# Shaping a minibinder against a DUF86 protein

A methionine, flexible and nonpolar, sits amid the largely helical binding site on this DUF86 domain-containing protein from Methylocystaceae. Leucine, isoleucine and valine accompany it, with polar, charged and aromatic residues around them.

Target sequence: MRRKTPLAPVGHMLESAVLALSYVEGMSKDDFVADRRTRQAVVMNLLIIGEMAGRLARDHNEFCAKYPDAPWLKMTSMRNRIAHGYFELDLDIVWDTVNYSLPELIAFLEPIHKELLRQDSRC

Starting 94-residue minibinder: MDEEKEKIKDKIEDKIEYPEIVLDFLEDQIKEAKKFIKKYKKLIKKAKKEKASEKVIKEYEKMYKKLKKDLKEDKEWYEEFKKKYDILVKLLNQ

Predicted structure:
Amino acid sequence: MRRKTPLAPVGHMLESAVLALSYVEGMSKDDFVADRRTRQAVVMNLLIIGEMAGRLARDHNEFCAKYPDAPWLKMTSMRNRIAHGYFELDLDIVWDTVNYSLPELIAFLEPIHKELLRQDSRC
Amino acid sequence: MDEEKEKIKDKIEDKIEYPEIVLDFLEDQIKEAKKFIKKYKKLIKKAKKEKASEKVIKEYEKMYKKLKKDLKEDKEWYEEFKKKYDILVKLLNQ
């Protein structure tokens, strides 16, 4: 079995970030806290982001080293907190992550994802 | 042939990751909801026996109803993702 490139985990992270941001579109923070179905959907996508960031750190450490400004450790830490159950999440942190961190993550990952797609087509 | 089979296996392994992670989360949520439902059922019974204020009993009953609704919602999510997961596992084992 050959080692996978960072293309798949980066793609999953980007897709999940876009979905999570879309789910809270037009919501206030109070709306978010009161809407459990939306909170669960957002948390599911943050779990994906954290898991994929962890895989990048484990399997593609040289790739991560190219982008020292990316919050790799923060994303992996979110995965661990989410994996230990819903009640261990700070909903203020979740809300802030979606509204203030994910737009930056999307803008960061889009050109990287395009470059990885170009590299994959060369093989 | 080996290269094509390996590419298909890799794609299935990629797709199984999302429902696998989500199911693990939902299992924890379902377990927690069941635990709190049992707790609040006992709290309501004790509060009625000890003639606690109507406000306290109503708050416990409100939380109990919320937990039952949350459990139903998480079970529906679980069933949806379990179906997706089971299909992918079957394909992986072919």

All structures and outcomes here are computed, and none has been checked by experiment.

The binder's first helix runs past target Ile48 and Met44 to Tyr86 and Phe87, while its second offers acidic side chains to target Arg36. Each candidate makes substitutions in the current lead, initially the starting design, and is compared with it.

## 1. D14W

D14W ranks worse, so the starting design stays. Binder Asp14 forms a salt bridge with target Lys4 and touches Ala8. With tryptophan, the complex has no reliably predicted arrangement, so the roles of lost charge and added bulk remain uncertain.

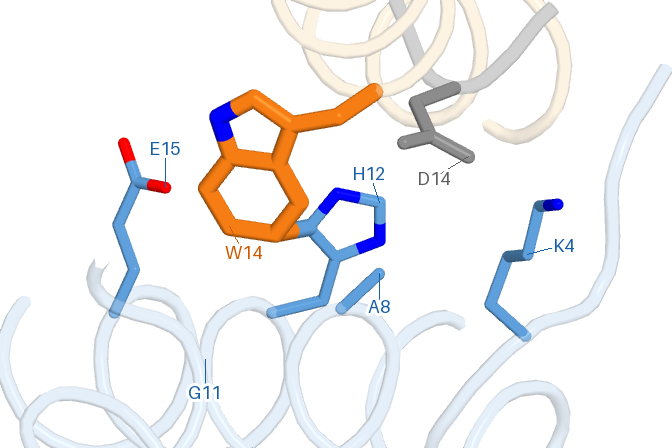
D14W near target Lys4, Ala8 and His12, with the old side chain gray, the new one orange and target residues blue. Dashes in these pictures mark polar contacts in a single prediction; only those that persist from model to model count as bonds in the text.

## 2. Y18R

With Y18R the modelled interface improves greatly, and this candidate becomes the current lead. Binder Tyr18 hydrogen-bonds to target Asn45 and rests against Ile48. Arginine keeps both interactions, adding a salt bridge to target Glu15, a hydrogen bond to Ser16 and contact with His12. Its long stem and charged, hydrogen-donating tip probably suit this partly nonpolar, partly polar patch.

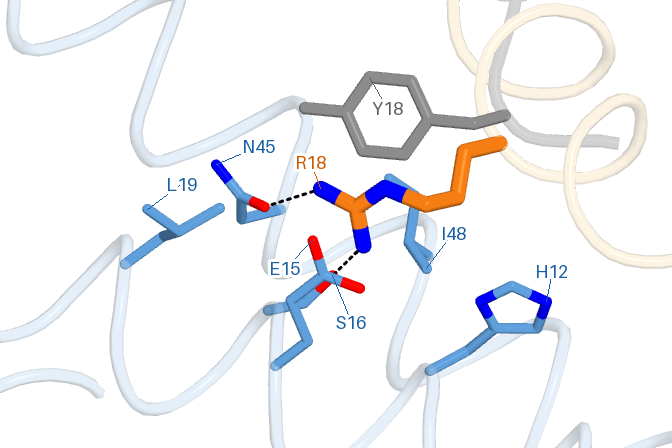
Y18R beside target His12, Glu15, Ser16, Asn45 and Ile48.

## 3. F25Y+A33L

F25Y+A33L is predicted to be advantageous, and both substitutions are carried forward. Binder Tyr25 preserves phenylalanine's packing against target Val43, Met44 and Leu47, and adds a hydrogen bond to Gln40. Binder Leu33 reaches target Tyr86, where alanine had no steady contact. Either the added hydroxyl or the larger nonpolar side chain could account for the gain.

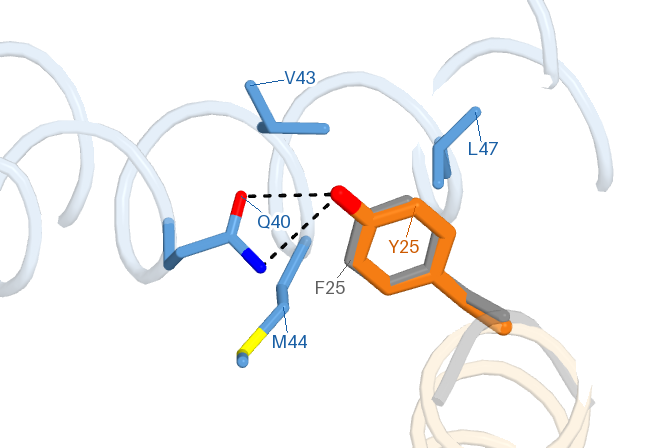
F25Y among target Gln40, Val43, Met44 and Leu47.

## 4. K15R+F36Y

K15R+F36Y ranks better and becomes the current lead. Binder Arg15 forms a salt bridge with target Glu15, whereas lysine had no lasting partner. Binder Tyr36 lies against target Phe87, as phenylalanine did. The new charge pair is a plausible explanation, although neither substitution is tested alone.

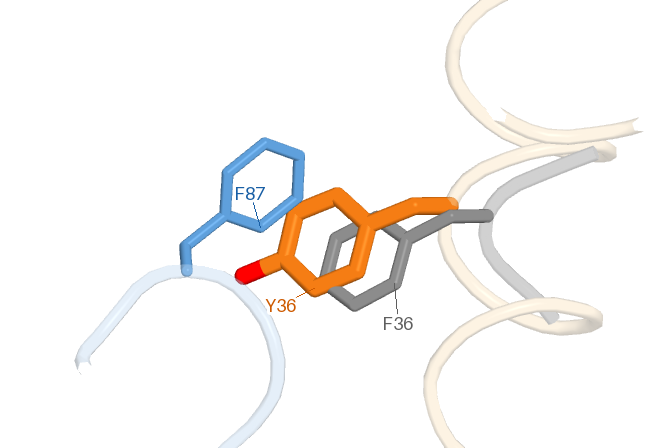
F36Y next to target Phe87.

## 5. E6L+K42F

E6L+K42F leaves the ranking essentially unchanged and is not adopted. Neither position, both in the binder's first helix, engages the target steadily before or after. The added hydrophobic surface apparently finds no partner.

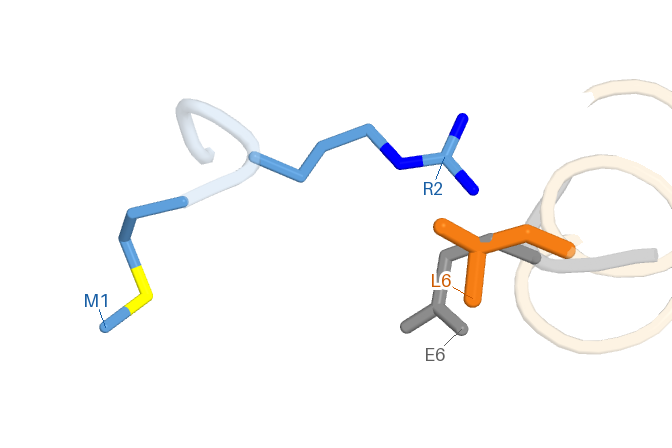
E6L near target Met1 and Arg2.

## 6. D14G

D14G brings a predicted loss and is dropped. In the current lead, binder Asp14 pairs with target Arg2 and touches Ala8. Glycine gives up both, keeping only the backbone hydrogen bond to target His12, and may also loosen the helix. Since tryptophan fares worse too, a compact acid seems suited to the target's basic N-terminus.

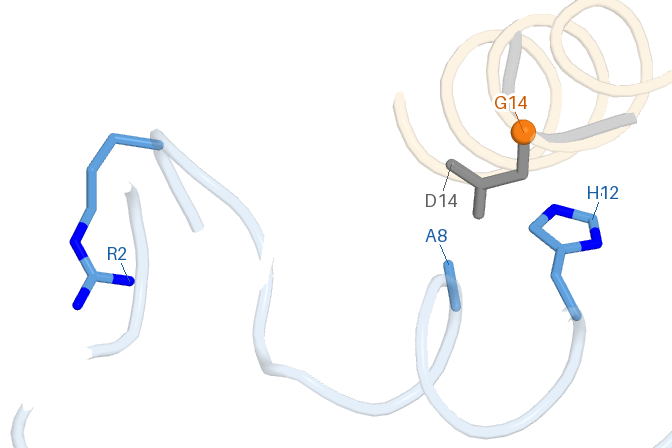
D14G beside target Arg2, Ala8 and His12.

## 7. E6D

E6D is predicted to be tolerated, but the current lead stands. Like glutamate and leucine, aspartate at binder position 6 makes no steady target contact, suggesting that this position contributes little to the interface.

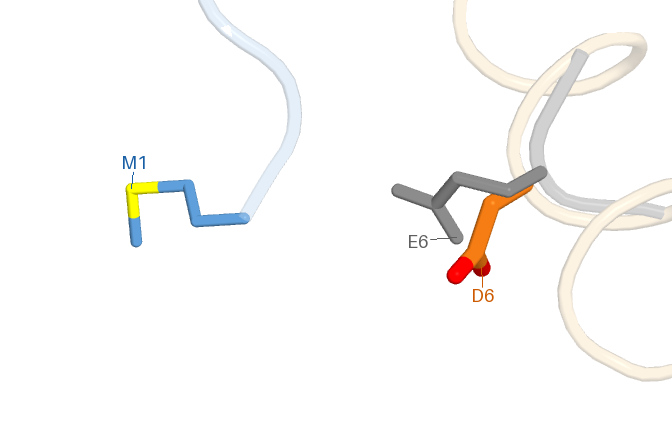
E6D near target Met1.

## 8. R18S+E73Y

The modelled interface deteriorates sharply with R18S+E73Y, and both are discarded. Binder Ser18 still touches target Ile48 but loses arginine's links to His12, Glu15, Ser16 and Asn45. On the second helix, binder Tyr73 stays against target Arg37 but lacks glutamate's salt bridge to Arg36 and hydrogen bond to the Arg37 backbone. Each helix loses a charge pair, and either could contribute.

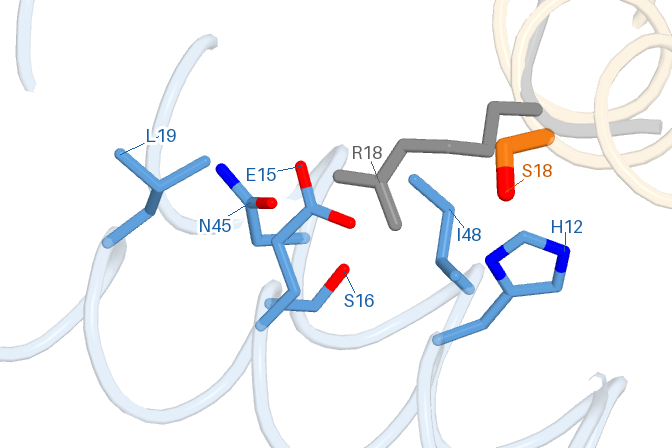
R18S facing target His12, Glu15, Ser16, Asn45 and Ile48.

## 9. I21Q

I21Q is predicted to destabilize the complex severely and is rejected. Binder Ile21 nestles against target Leu47, Ile48 and Glu51; glutamine retains only Glu51. A polar amide is probably a poor replacement for branched hydrocarbon beside these nonpolar residues.

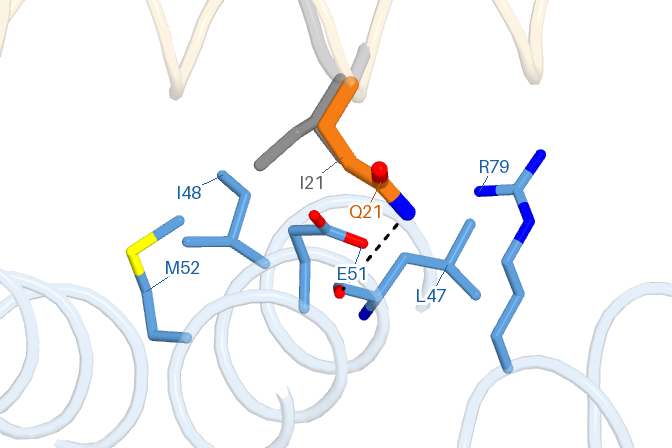
I21Q against target Leu47, Ile48 and Glu51.

## 10. D70Y

D70Y ranks worse, leaving the current lead in place. Binder Asp70, on the second helix, links target Arg36 and Tyr86 through a salt bridge and a hydrogen bond, respectively. Tyrosine still contacts Arg36 but loses both links. Binder Leu33 and Met63 also lose touch with target Tyr86 and Phe87, suggesting that the small acid helps seat this end of the interface.

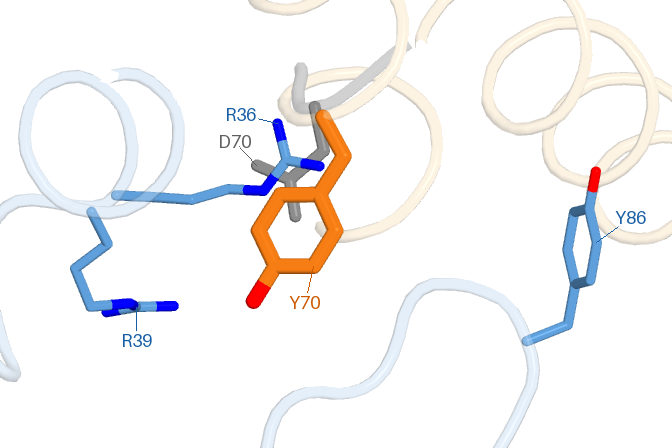
D70Y near target Arg36, Arg39 and Tyr86.

## 11. Y25T

A large predicted loss follows Y25T, so tyrosine is retained. Binder Thr25 still meets target Met44 and Leu47, but loses Val43 and the hydrogen bond to Gln40. Although binder Gln29 now bonds to target Gln40, this does not make up the loss. Threonine probably lacks the reach and surface of an aromatic ring.

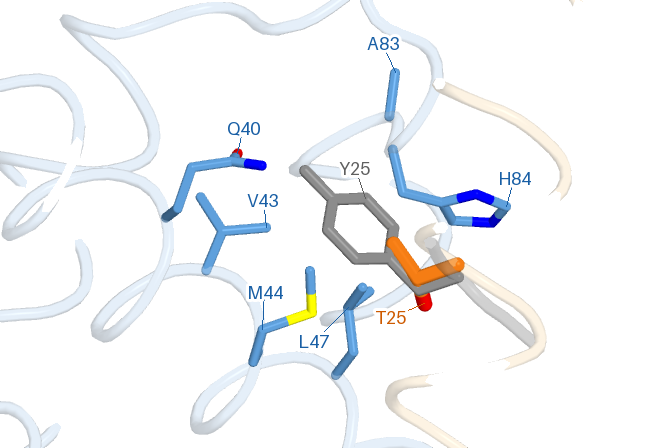
Y25T among target Gln40, Val43, Met44 and Leu47.

## 12. Y25E+E73D

Y25E+E73D ranks far worse and is set aside. The prediction settles on no dependable binding geometry, so new contacts cannot be assigned. Binder Glu25 would bring charge to the nonpolar patch that tyrosine covers, while the shorter Asp73 might reach target Arg36 less easily than glutamate. Both explanations are tentative.

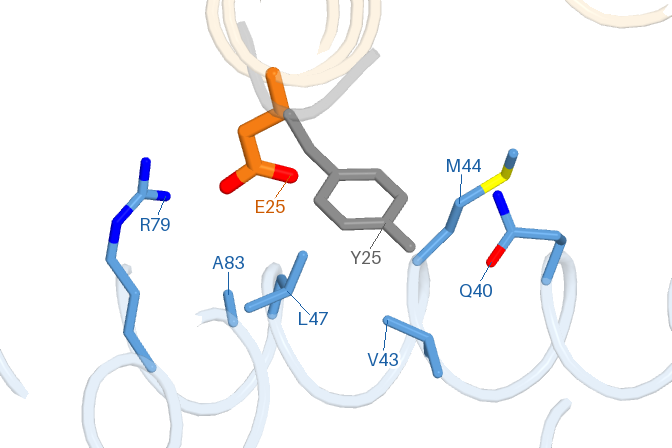
Y25E laid onto the earlier design's pose, near target Gln40, Val43, Met44 and Leu47.

## 13. K66M+L67V

K66M+L67V is predicted to be about neutral and is not carried forward. On the binder's second helix, Met66 trades lysine's hydrogen bond to target Tyr86 for packing against Tyr86 and Phe87. Binder Leu67 contacts both rings, whereas valine only grazes Tyr86. Packing gained at one position may offset packing lost at the next.

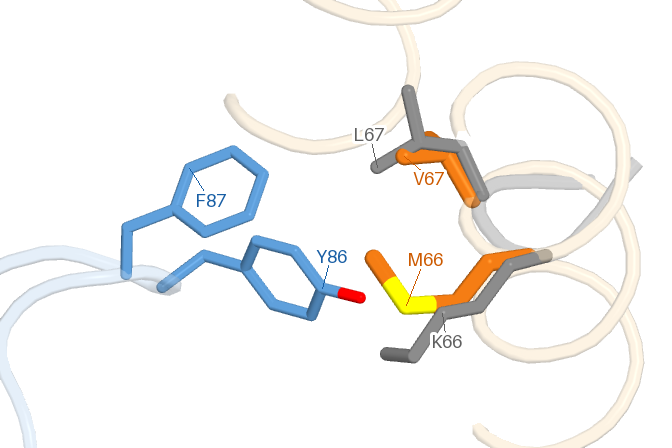
K66M and L67V beside target Tyr86 and Phe87.

## 14. E17Y+D74Q

E17Y+D74Q is predicted to be highly damaging, and neither substitution is kept. Binder Tyr17 maintains contact with target Met52 and Arg55 and adds His12, but loses glutamate's salt bridge to Arg55. Binder Asp74 pairs with target Arg36 and hydrogen-bonds to Gln40; glutamine merely brushes Gln40. Binder Arg18 also loses target His12, so crowding by the new ring may matter alongside the lost charges.

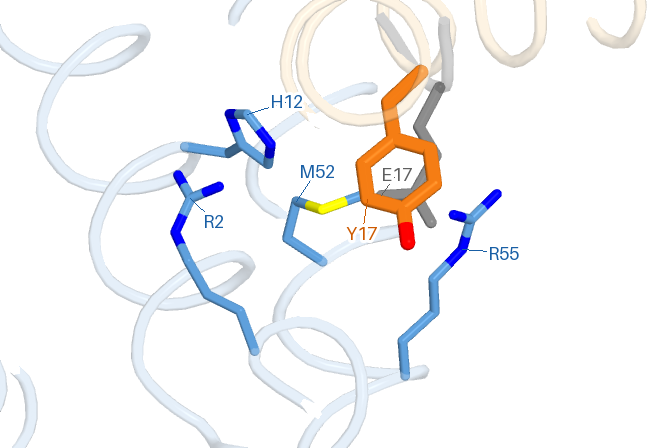
E17Y near target His12, Met52 and Arg55.

## 15. E13R+R18E

With E13R+R18E the modelled interface deteriorates, and the current lead remains. Binder position 13 has no steady target contact in either form. Binder Glu18 keeps target His12 and Ile48, but loses the hydrogen bonds to Ser16 and Asn45 and puts negative charge near Glu15. Exchanging attraction for repulsion is the likely cause, though position 18 is not changed alone.

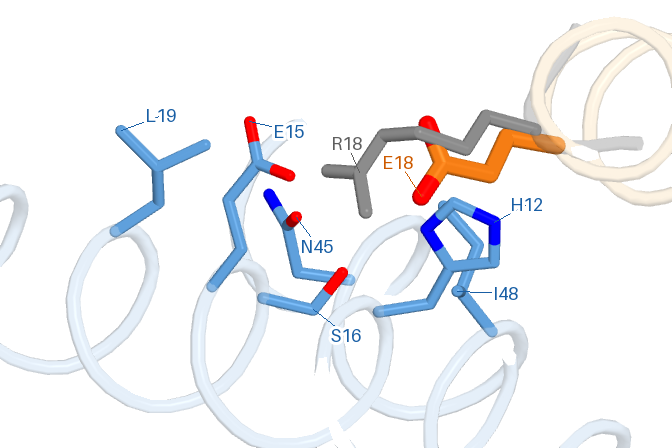
R18E facing target His12, Glu15, Ser16, Asn45 and Ile48.

## 16. E17A

E17A ranks about level with the current lead, which is retained. Binder Ala17 loses the salt bridge to target Arg55 and scarcely reaches Met52 or Arg55, so these interactions appear dispensable. The loss with E17Y+D74Q therefore more likely reflects tyrosine's bulk, the removal of binder Asp74, or both.

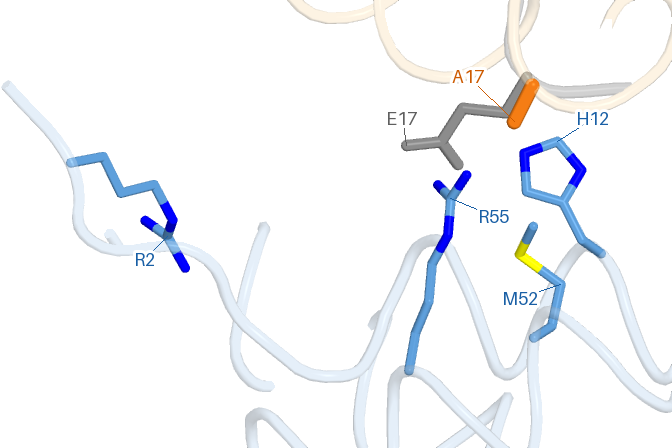
E17A near target Met52 and Arg55.

## The resulting design

The best design is candidate 4, carrying K15R+Y18R+F25Y+A33L+F36Y. It ranks far better than the start, and its interface is predicted with confidence.

Final sequence: MDEEKEKIKDKIEDRIERPEIVLDYLEDQIKELKKYIKKYKKLIKKAKKEKASEKVIKEYEKMYKKLKKDLKEDKEWYEEFKKKYDILVKLLNQ

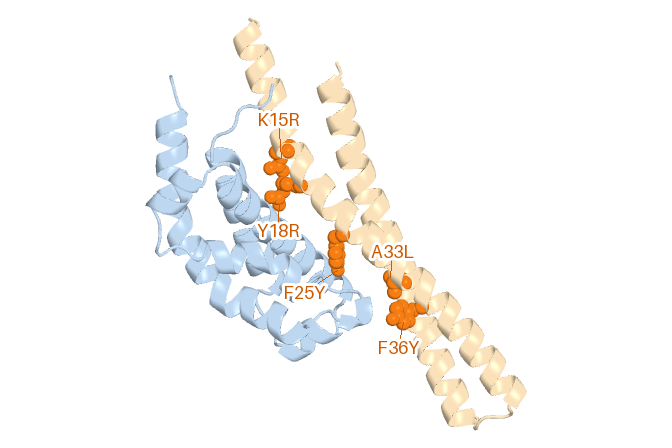
The final complex, with the target pale blue, the binder pale orange and side chains that differ from the start as orange spheres.

## What this target wants

The predictions favor a nonpolar center with matched charges around it. Binder position 21 prefers isoleucine against target Leu47 and Ile48. Position 25 prefers an aromatic ring over target Val43, Met44 and Leu47, with tyrosine also bonding to Gln40. Binder Val22, Leu26, Trp77 and Phe81 surround target Met44 too, but remain untested.

Arginine is favored at binder position 18, where it reaches target Glu15 and its polar neighbors. Aspartate suits binder position 14, near the basic N-terminus, and position 70, between target Arg36 and Tyr86. Binder Glu73 and Asp74 also pair with target Arg36, though their support comes only from combined substitutions, as does that for binder Arg15, Leu33 and Tyr36. Binder position 6 is permissive, and position 17 accepts alanine.

The predictions argue against a polar amide at binder position 21, small or acidic side chains at 18 and 25, glycine or tryptophan at 14, and removing the acids that face target Arg36.